# Tuning a helical minibinder against a DUF7674 domain

The target is a DUF7674 domain-containing protein from a Gammaproteobacteria bacterium.

Target sequence: MTLLELYNTCRKRFPELVHKVDEEHKRLWGSVGEEFAYSWFETLAHTLNHEMNHGVDPVELAGLFEYLEETYLTGDEEVKNCIDVGFTESLFWQVPPTKAARYWLLLPNTLKDLYIDFHDTKPA

Starting binder, 73 residues: SEAIEKAYKIAEEILDDFRMPASEVARSIAEIYNAVPKTEESKEAAKEALKLVFEGRDKGMKELRKALDKLIQ

Co-folded model of the target and the binder:
């Protein structure tokens, strides 16, 4: 799976979320495009962090987390790298531990491992 | 001991600089890219520059942690 295939599939499965991420990325970076894959995945993490801070039901995020694990496991090296250093390393940024705990419980083990490898600790 | 605990606390403060989002550093790359002609070469260069920023943060955190662990032990 390539980055372009991932983005198109993600847009079909999570159209409202991808729209939010695109708009936030355009606001911060001026545009969207393949050249911005790393910052786009970081922006995805920030969008989810914002949702967590506003109390979104963790079940609402479970499908996306499962999709990202599946995509990490089956994606090419560029996809794996974007999910690792772009998305997971920025997930939970400025989310209080008391809020983060309930989302961490639903985070797939693959993504938990990437997070702990970078942060050397849990977010909660 | 108290001294070792303090050393680990200081190490965490040093490492916290790497936990800040990579995008806080990388936006200047977008400003440069938006100011130059959009060609296949400039697109590939922008993609590579962003990759280097994000990968550099990951590597810097992991290597510095190893070095600080050795220093404290």
């Amino acid at each position: 799976m390539t980055l372009l295939e991932l983005y198109n599939t993600c847009r079909k499965r999570f159209p409202e979320l991808v729209h939010k991420v695109d708009e936030e990325h355009k606001r911060l970076w001026g545009s969207v495009g393949e050249e911005f894959a790393y910052s786009w995945f970081e922006t995805l993490a920030h969008t989810l962090n914002h949702e967590m801070n506003h109390g979104v039901d963790p079940v609402e995020l479970a499908g996306l987390f499962e999709y990202l694990e599946e995509t990490y496991l089956t994606g090419d090296e560029e996809v794996k790298n974007c999910i690792d250093v772009g998305f997971t390393e920025s997930l939970f940024w400025q989310v209080p531990p008391t809020k983060a705990a309930r989302y961490w419980l639903l985070l797939p083990n693959t993504l938990k491992d990437l997070y702990i490898d970078f942060h050397d600790t849990k977010p909660a | 001991s108290e001294a070792i605990e303090k050393a680990y606390k200081i190490a965490e403060e040093i490492l916290d600089d790497f936990r800040m989002p990579a995008s806080e550093v990388a936006r200047s790359i977008a400003e440069i890219y938006n100011a130059v002609p959009k060609t296949e070469e400039s697109k590939e260069a922008a993609k590579e520059a962003l990759k280097l920023v994000f990968e550099g943060r990951d590597k810097g955190m992991k290597e510095l942690r190893k070095a600080l662990d050795k220093l404290i032990q």

The site spans several target helices and loops. It mixes aromatic side chains (W29, F36, Y38, W93, F118) with acidic ones (E35, E42, E78, D84, E89, D117, D120), and the binder faces it with two helices.

All structures and outcomes here are computed: a structure prediction model judges each interface, and nothing is measured in the lab. Every change is made to the binder, and each mutant is compared with the baseline, the best design up to that point.

## 1. M20->L/R65->Q

This mutant scores far below the starting design. In the baseline, M20 on helix 1 rests against the target's W93, while R65 on helix 2 forms a salt bridge with target D120 and a hydrogen bond to the backbone of F118. Leucine is shorter and branched, and glutamine has no charge. Either could matter, but the mutant has no reliable pose to inspect.

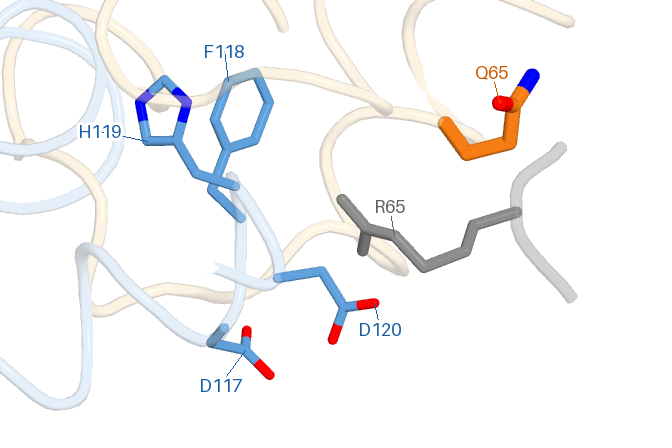
R65->Q laid onto the earlier pose near target F118 and D120, with the old side chain gray, the new one orange and target residues blue. These views use one predicted model apiece and draw its polar contacts as dashes; only those that persist from model to model count as bonds in the text.

## 2. A22->M/D58->E

The pair ranks far worse, and the model cannot place it with confidence. A22 on helix 1 hydrogen-bonds through its backbone to target E42, so methionine may crowd a close approach. D58 on helix 2 lies near the target's D84 and E89, and glutamate keeps that like charge on a longer arm.

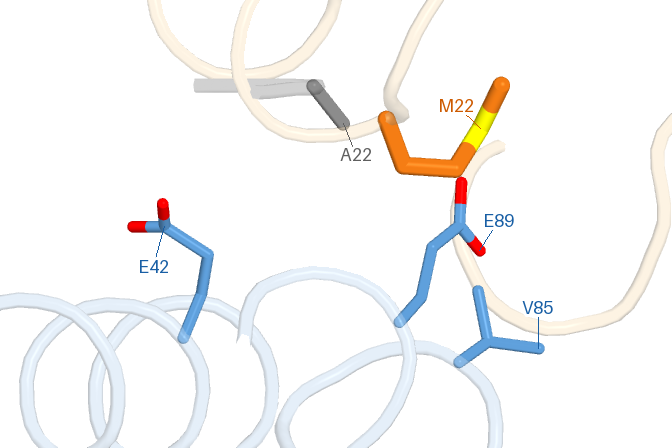
A22->M with target E42, V85 and E89.

## 3. K43->A/L50->M

These helix 2 changes underperform the baseline in silico by a wide margin. K43 only grazes target E35, while L50 sits against target F36. Alanine removes a positive charge beside an acid, and methionine reshapes a hydrophobic contact. With no dependable pose, their effects cannot be separated.

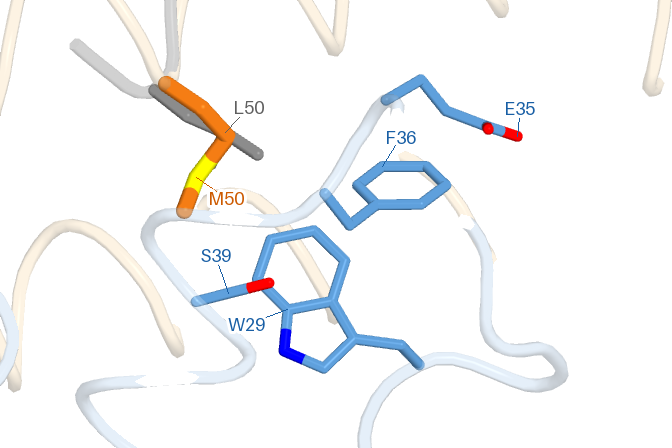
L50->M with target W29, E35, F36 and S39.

## 4. S23->E

S23->E scores above the baseline and replaces it. On helix 1, serine hardly reaches the target's W29, whereas glutamate lies against the ring, despite bringing a like charge near target E42.

The binder's R19 also moves. It leaves target H119, forms salt bridges with E42 and E89, and hydrogen-bonds to S90, while binder M20 loses contact with target W93. The gain plausibly comes from this rearrangement as well as from the new packing.

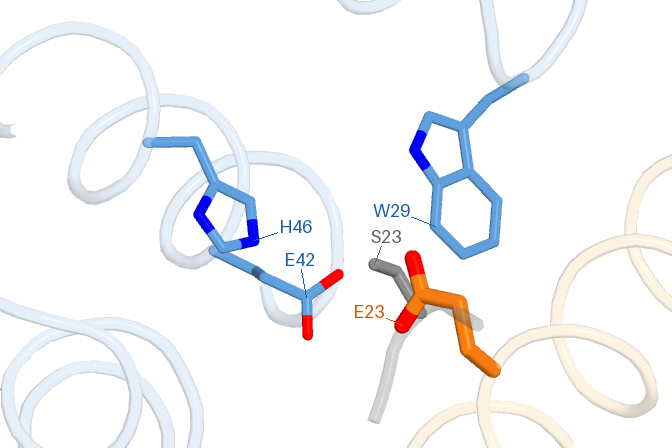
S23->E with target W29, E42 and H46.

## 5. R57->K

Lysine here ranks far worse than arginine, leaving no trustworthy pose. R57 on helix 2 forms salt bridges with target E42 and E89. Since lysine keeps the charge, the likely requirement is arginine's reach and its broad guanidinium group, which can engage neighboring carboxylates together.

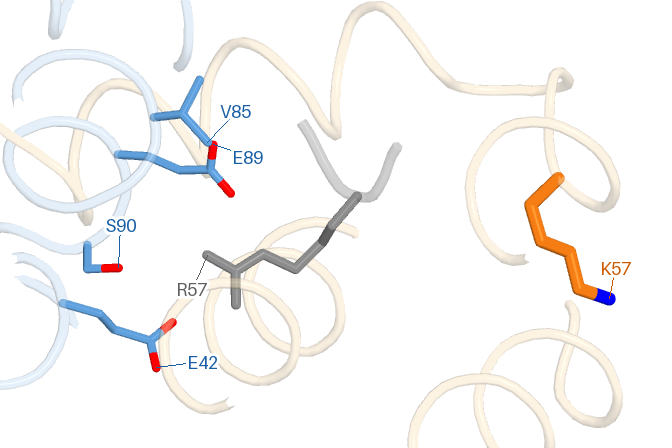
R57->K laid onto the earlier pose, with target E42, V85, E89 and S90.

## 6. K47->N/K62->G

The mutant falls far below the baseline. On helix 2, K47 lies along target E35 and pairs with E78, while K62 pairs with target D117 and touches F118. Both positive charges disappear, and glycine may also loosen the helix. The predicted pose is too uncertain to show which matters.

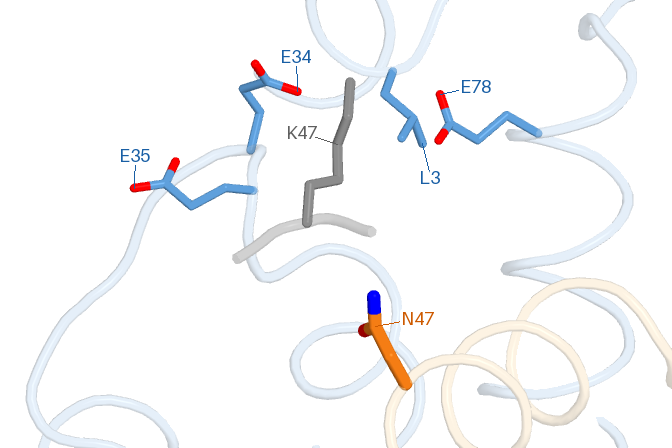
K47->N laid onto the earlier pose, with target E34, E35 and E78.

## 7. E55->L

This single change badly underperforms in silico, with no convincing placement on the target. E55 on helix 2 hydrogen-bonds to target N81, which leucine's side chain cannot do. Even against an acidic target, a glutamate appears useful when it has a polar partner.

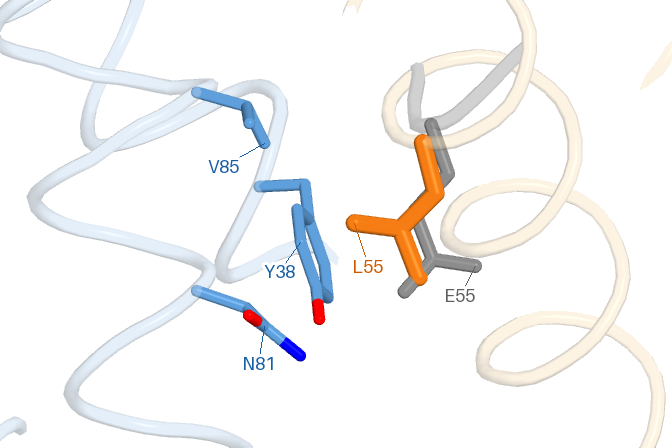
E55->L with target Y38, N81 and V85.

## 8. L52->A/D58->H

Together these rank better, and both enter the baseline. Position 52 on helix 2 has no lasting target contact before or after. D58 touches target V85 and F118 but holds a negative charge near E89. Histidine keeps that packing, extends it to target D84 and hydrogen-bonds to E89. Trading repulsion for a hydrogen bond is an appealing explanation, though the alanine could contribute indirectly.

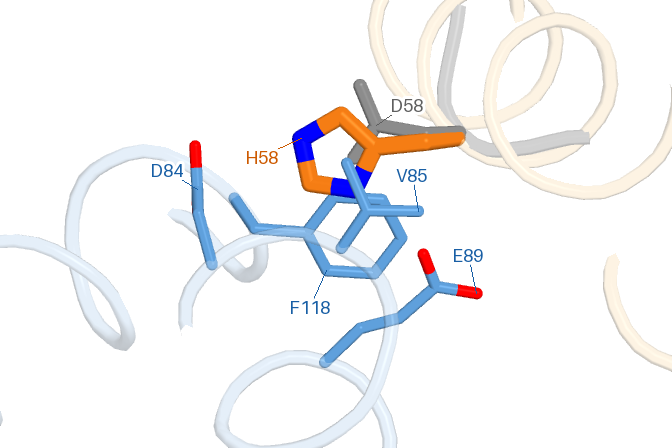
D58->H with target D84, V85, E89 and F118.

## 9. N34->Q/K43->P

This combination scores far below the new baseline and yields no reliable pose. N34 on helix 1 hydrogen-bonds to the backbone of target W29 and to S31, and touches G30. K43 now rests against target E35. Glutamine lengthens a closely fitted side chain, while proline removes a charge and may distort helix 2.

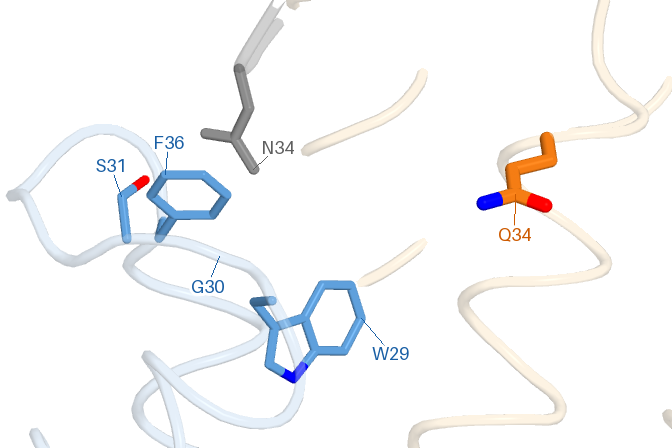
N34->Q laid onto the earlier pose, with target W29, G30 and S31.

## 10. K43->P/A46->N

The mutant ranks far worse. P43 only brushes target E34 and E35, giving up lysine's packing. N46 on helix 2 touches and hydrogen-bonds to target E35, where alanine had no stable contact. But the pose shifts, and binder R19 loses target E42, E89 and S90. A new local hydrogen bond apparently cannot make up for that disruption.

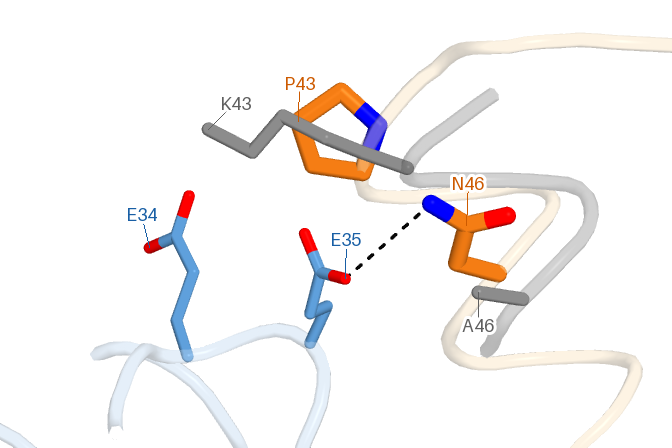
K43->P/A46->N with target E34 and E35.

## 11. R19->F/E23->R

These helix 1 changes score below the baseline. R23 turns a like-charge encounter with target E42 into a salt bridge, but F19 only skims E42, E89 and S90, where arginine made salt bridges and a hydrogen bond. Binder R27 also loses target L28. Positive charge at 23 seems an inadequate substitute for arginine at 19.

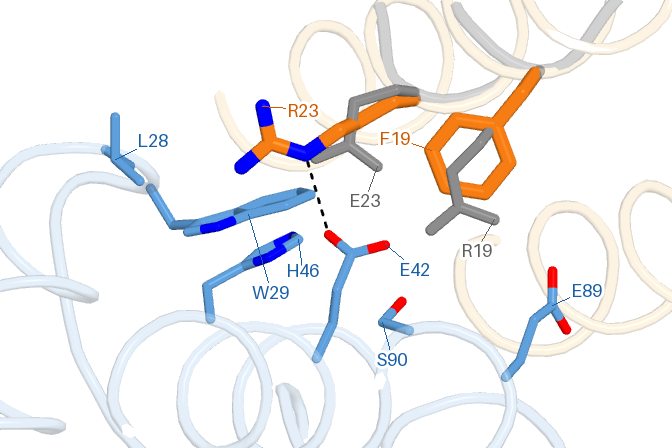
R19->F/E23->R with target W29, E42, E89 and S90.

## 12. N34->Q

On its own, N34->Q ranks about level with the baseline and is not kept. Glutamine retains the hydrogen bond to target S31 but loses the W29 backbone and G30, so those contacts look dispensable. This points to K43->P, shared by mutants 9 and 10, as the likelier cause of their drops.

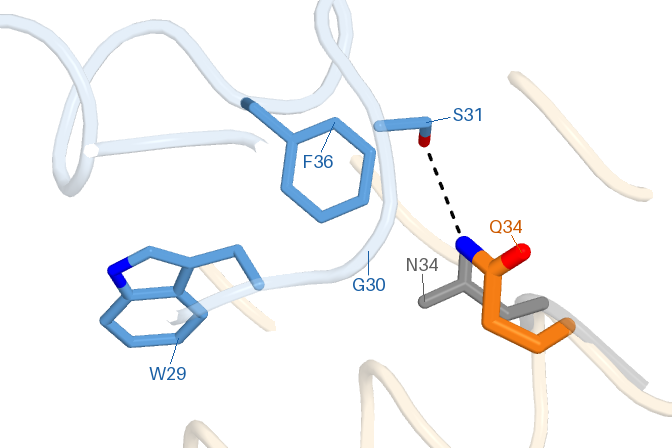
N34->Q with target W29, G30, S31 and F36.

## 13. R57->G/D69->N

This pair underperforms in silico. Glycine gives up R57's salt bridges to target E42 and E89, and binder R19 loses E89 too. On helix 2, N69 removes a like charge near target D120 but makes only faint contact. The result fits a need for arginine at 57, although the contacts do not explain why the drop is smaller than with lysine.

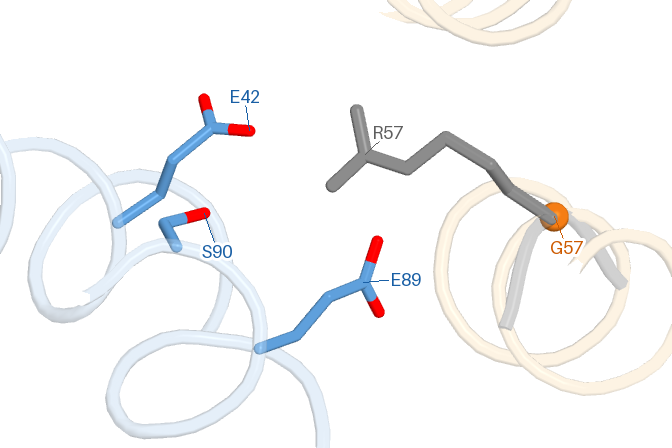
R57->G with target E42, E89 and S90.

## 14. R27->M/H58->I

The mutant scores far below the baseline. On helix 1, M27 lies against target L28 and W29 just as arginine does. I58 touches target V85, E89 and F118, but loses histidine's contact with D84 and its hydrogen bond to E89. That suggests hydrophobic bulk alone is insufficient at 58, though neither change is tested separately.

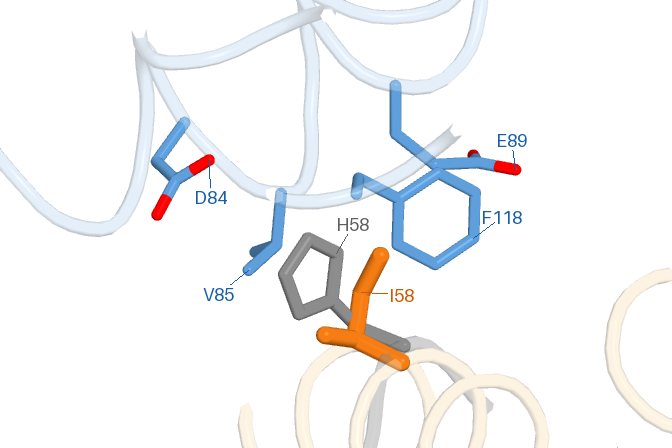
H58->I with target D84, V85, E89 and F118.

## 15. D16->F/P21->A

These helix 1 changes outperform the baseline in silico, and both are carried forward. D16 scarcely meets the target's W93, whereas phenylalanine settles against it. Binder R19 and M20 join that contact, while R65 loses its packing with target H119 and D120.

Position 21 has no persistent target contact in either form, but alanine may allow a more regular helix. The gain could reflect aromatic packing, backbone shape or both.

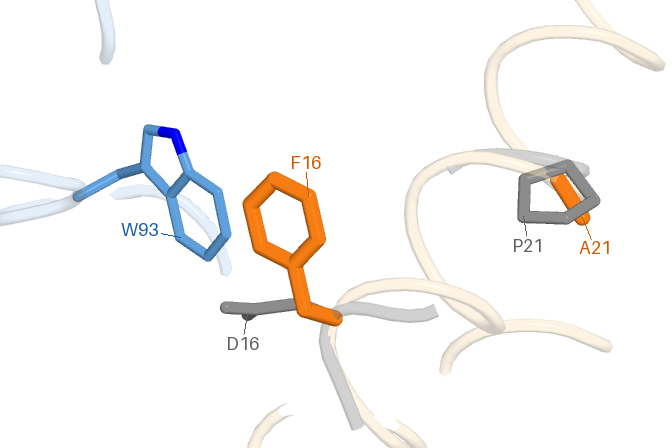
D16->F/P21->A with target W93.

## 16. D69->N

D69->N scores about the same as the baseline and is set aside. Neither side chain makes a steady target contact in this design. That makes R57->G the likelier source of the drop in mutant 13, although the baseline has changed since then.

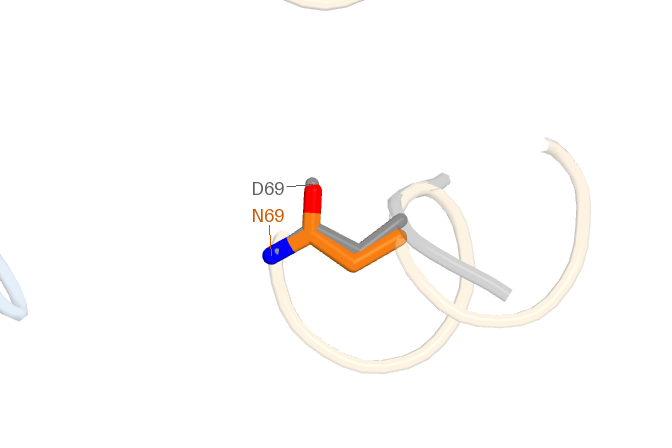
D69->N, with no target residue close enough to be drawn.

## 17. R27->Y/N34->M

The ranking is essentially unchanged, so the baseline stays. Y27 covers target L28 and W29 as arginine does. M34 touches target G30 and S31 without asparagine's hydrogen bonds. Elsewhere, binder E23 loses target W29, and binder A30 loses target F36. Positions 27 and 34 appear to tolerate quite different chemistry, at least in this combination.

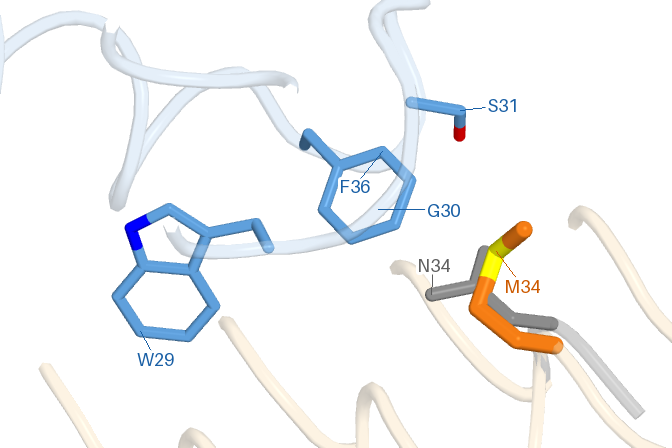
N34->M with target W29, G30, S31 and F36.

## What this target wants

The best design is mutant 15, which carries D16->F/P21->A/S23->E/L52->A/D58->H. It ranks far better than the start, and its interface is predicted with confidence.

Final sequence: SEAIEKAYKIAEEILFDFRMAAEEVARSIAEIYNAVPKTEESKEAAKEALKAVFEGRHKGMKELRKALDKLIQ

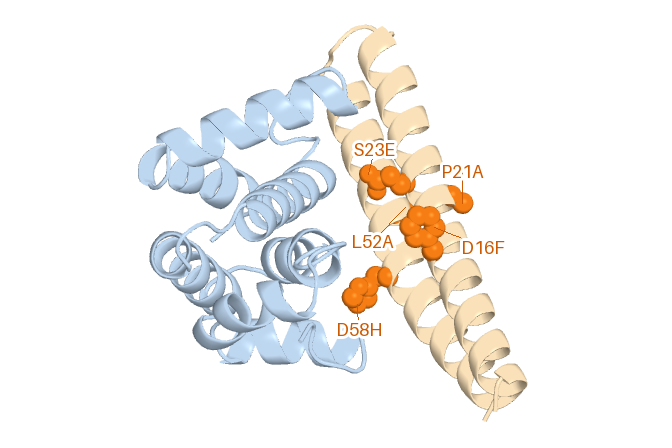
The final complex, with the target pale blue, the binder pale orange and side chains that differ from the start as orange spheres.

The predictions favor arginines at binder positions 19 and 57, facing target E42 and E89, with the cleanest evidence at 57. Nearby, they favor histidine at 58, which can both pack and hydrogen-bond to target E89. Glutamate is preferred to serine at 23, beside target W29, and to leucine at 55, opposite target N81.

The favored design also covers the target's aromatics. Binder F16 and M20 meet W93, A26 and A30 meet W29, Y33 and L50 meet F36, F54 meets W29 and Y38, and M61 meets F118. Binder lysines at 43, 47, 51 and 62 lie by target E35, E78 and D117. These roles rest on modelled contacts or paired changes, so they are less certain. Binder positions 34 and 69, and perhaps 27, have room to vary.

The predictions argue against lysine or glycine at 57 and leucine at 55. From paired changes, they also discourage proline at 43, phenylalanine at 19, and acidic or purely hydrophobic side chains at 58.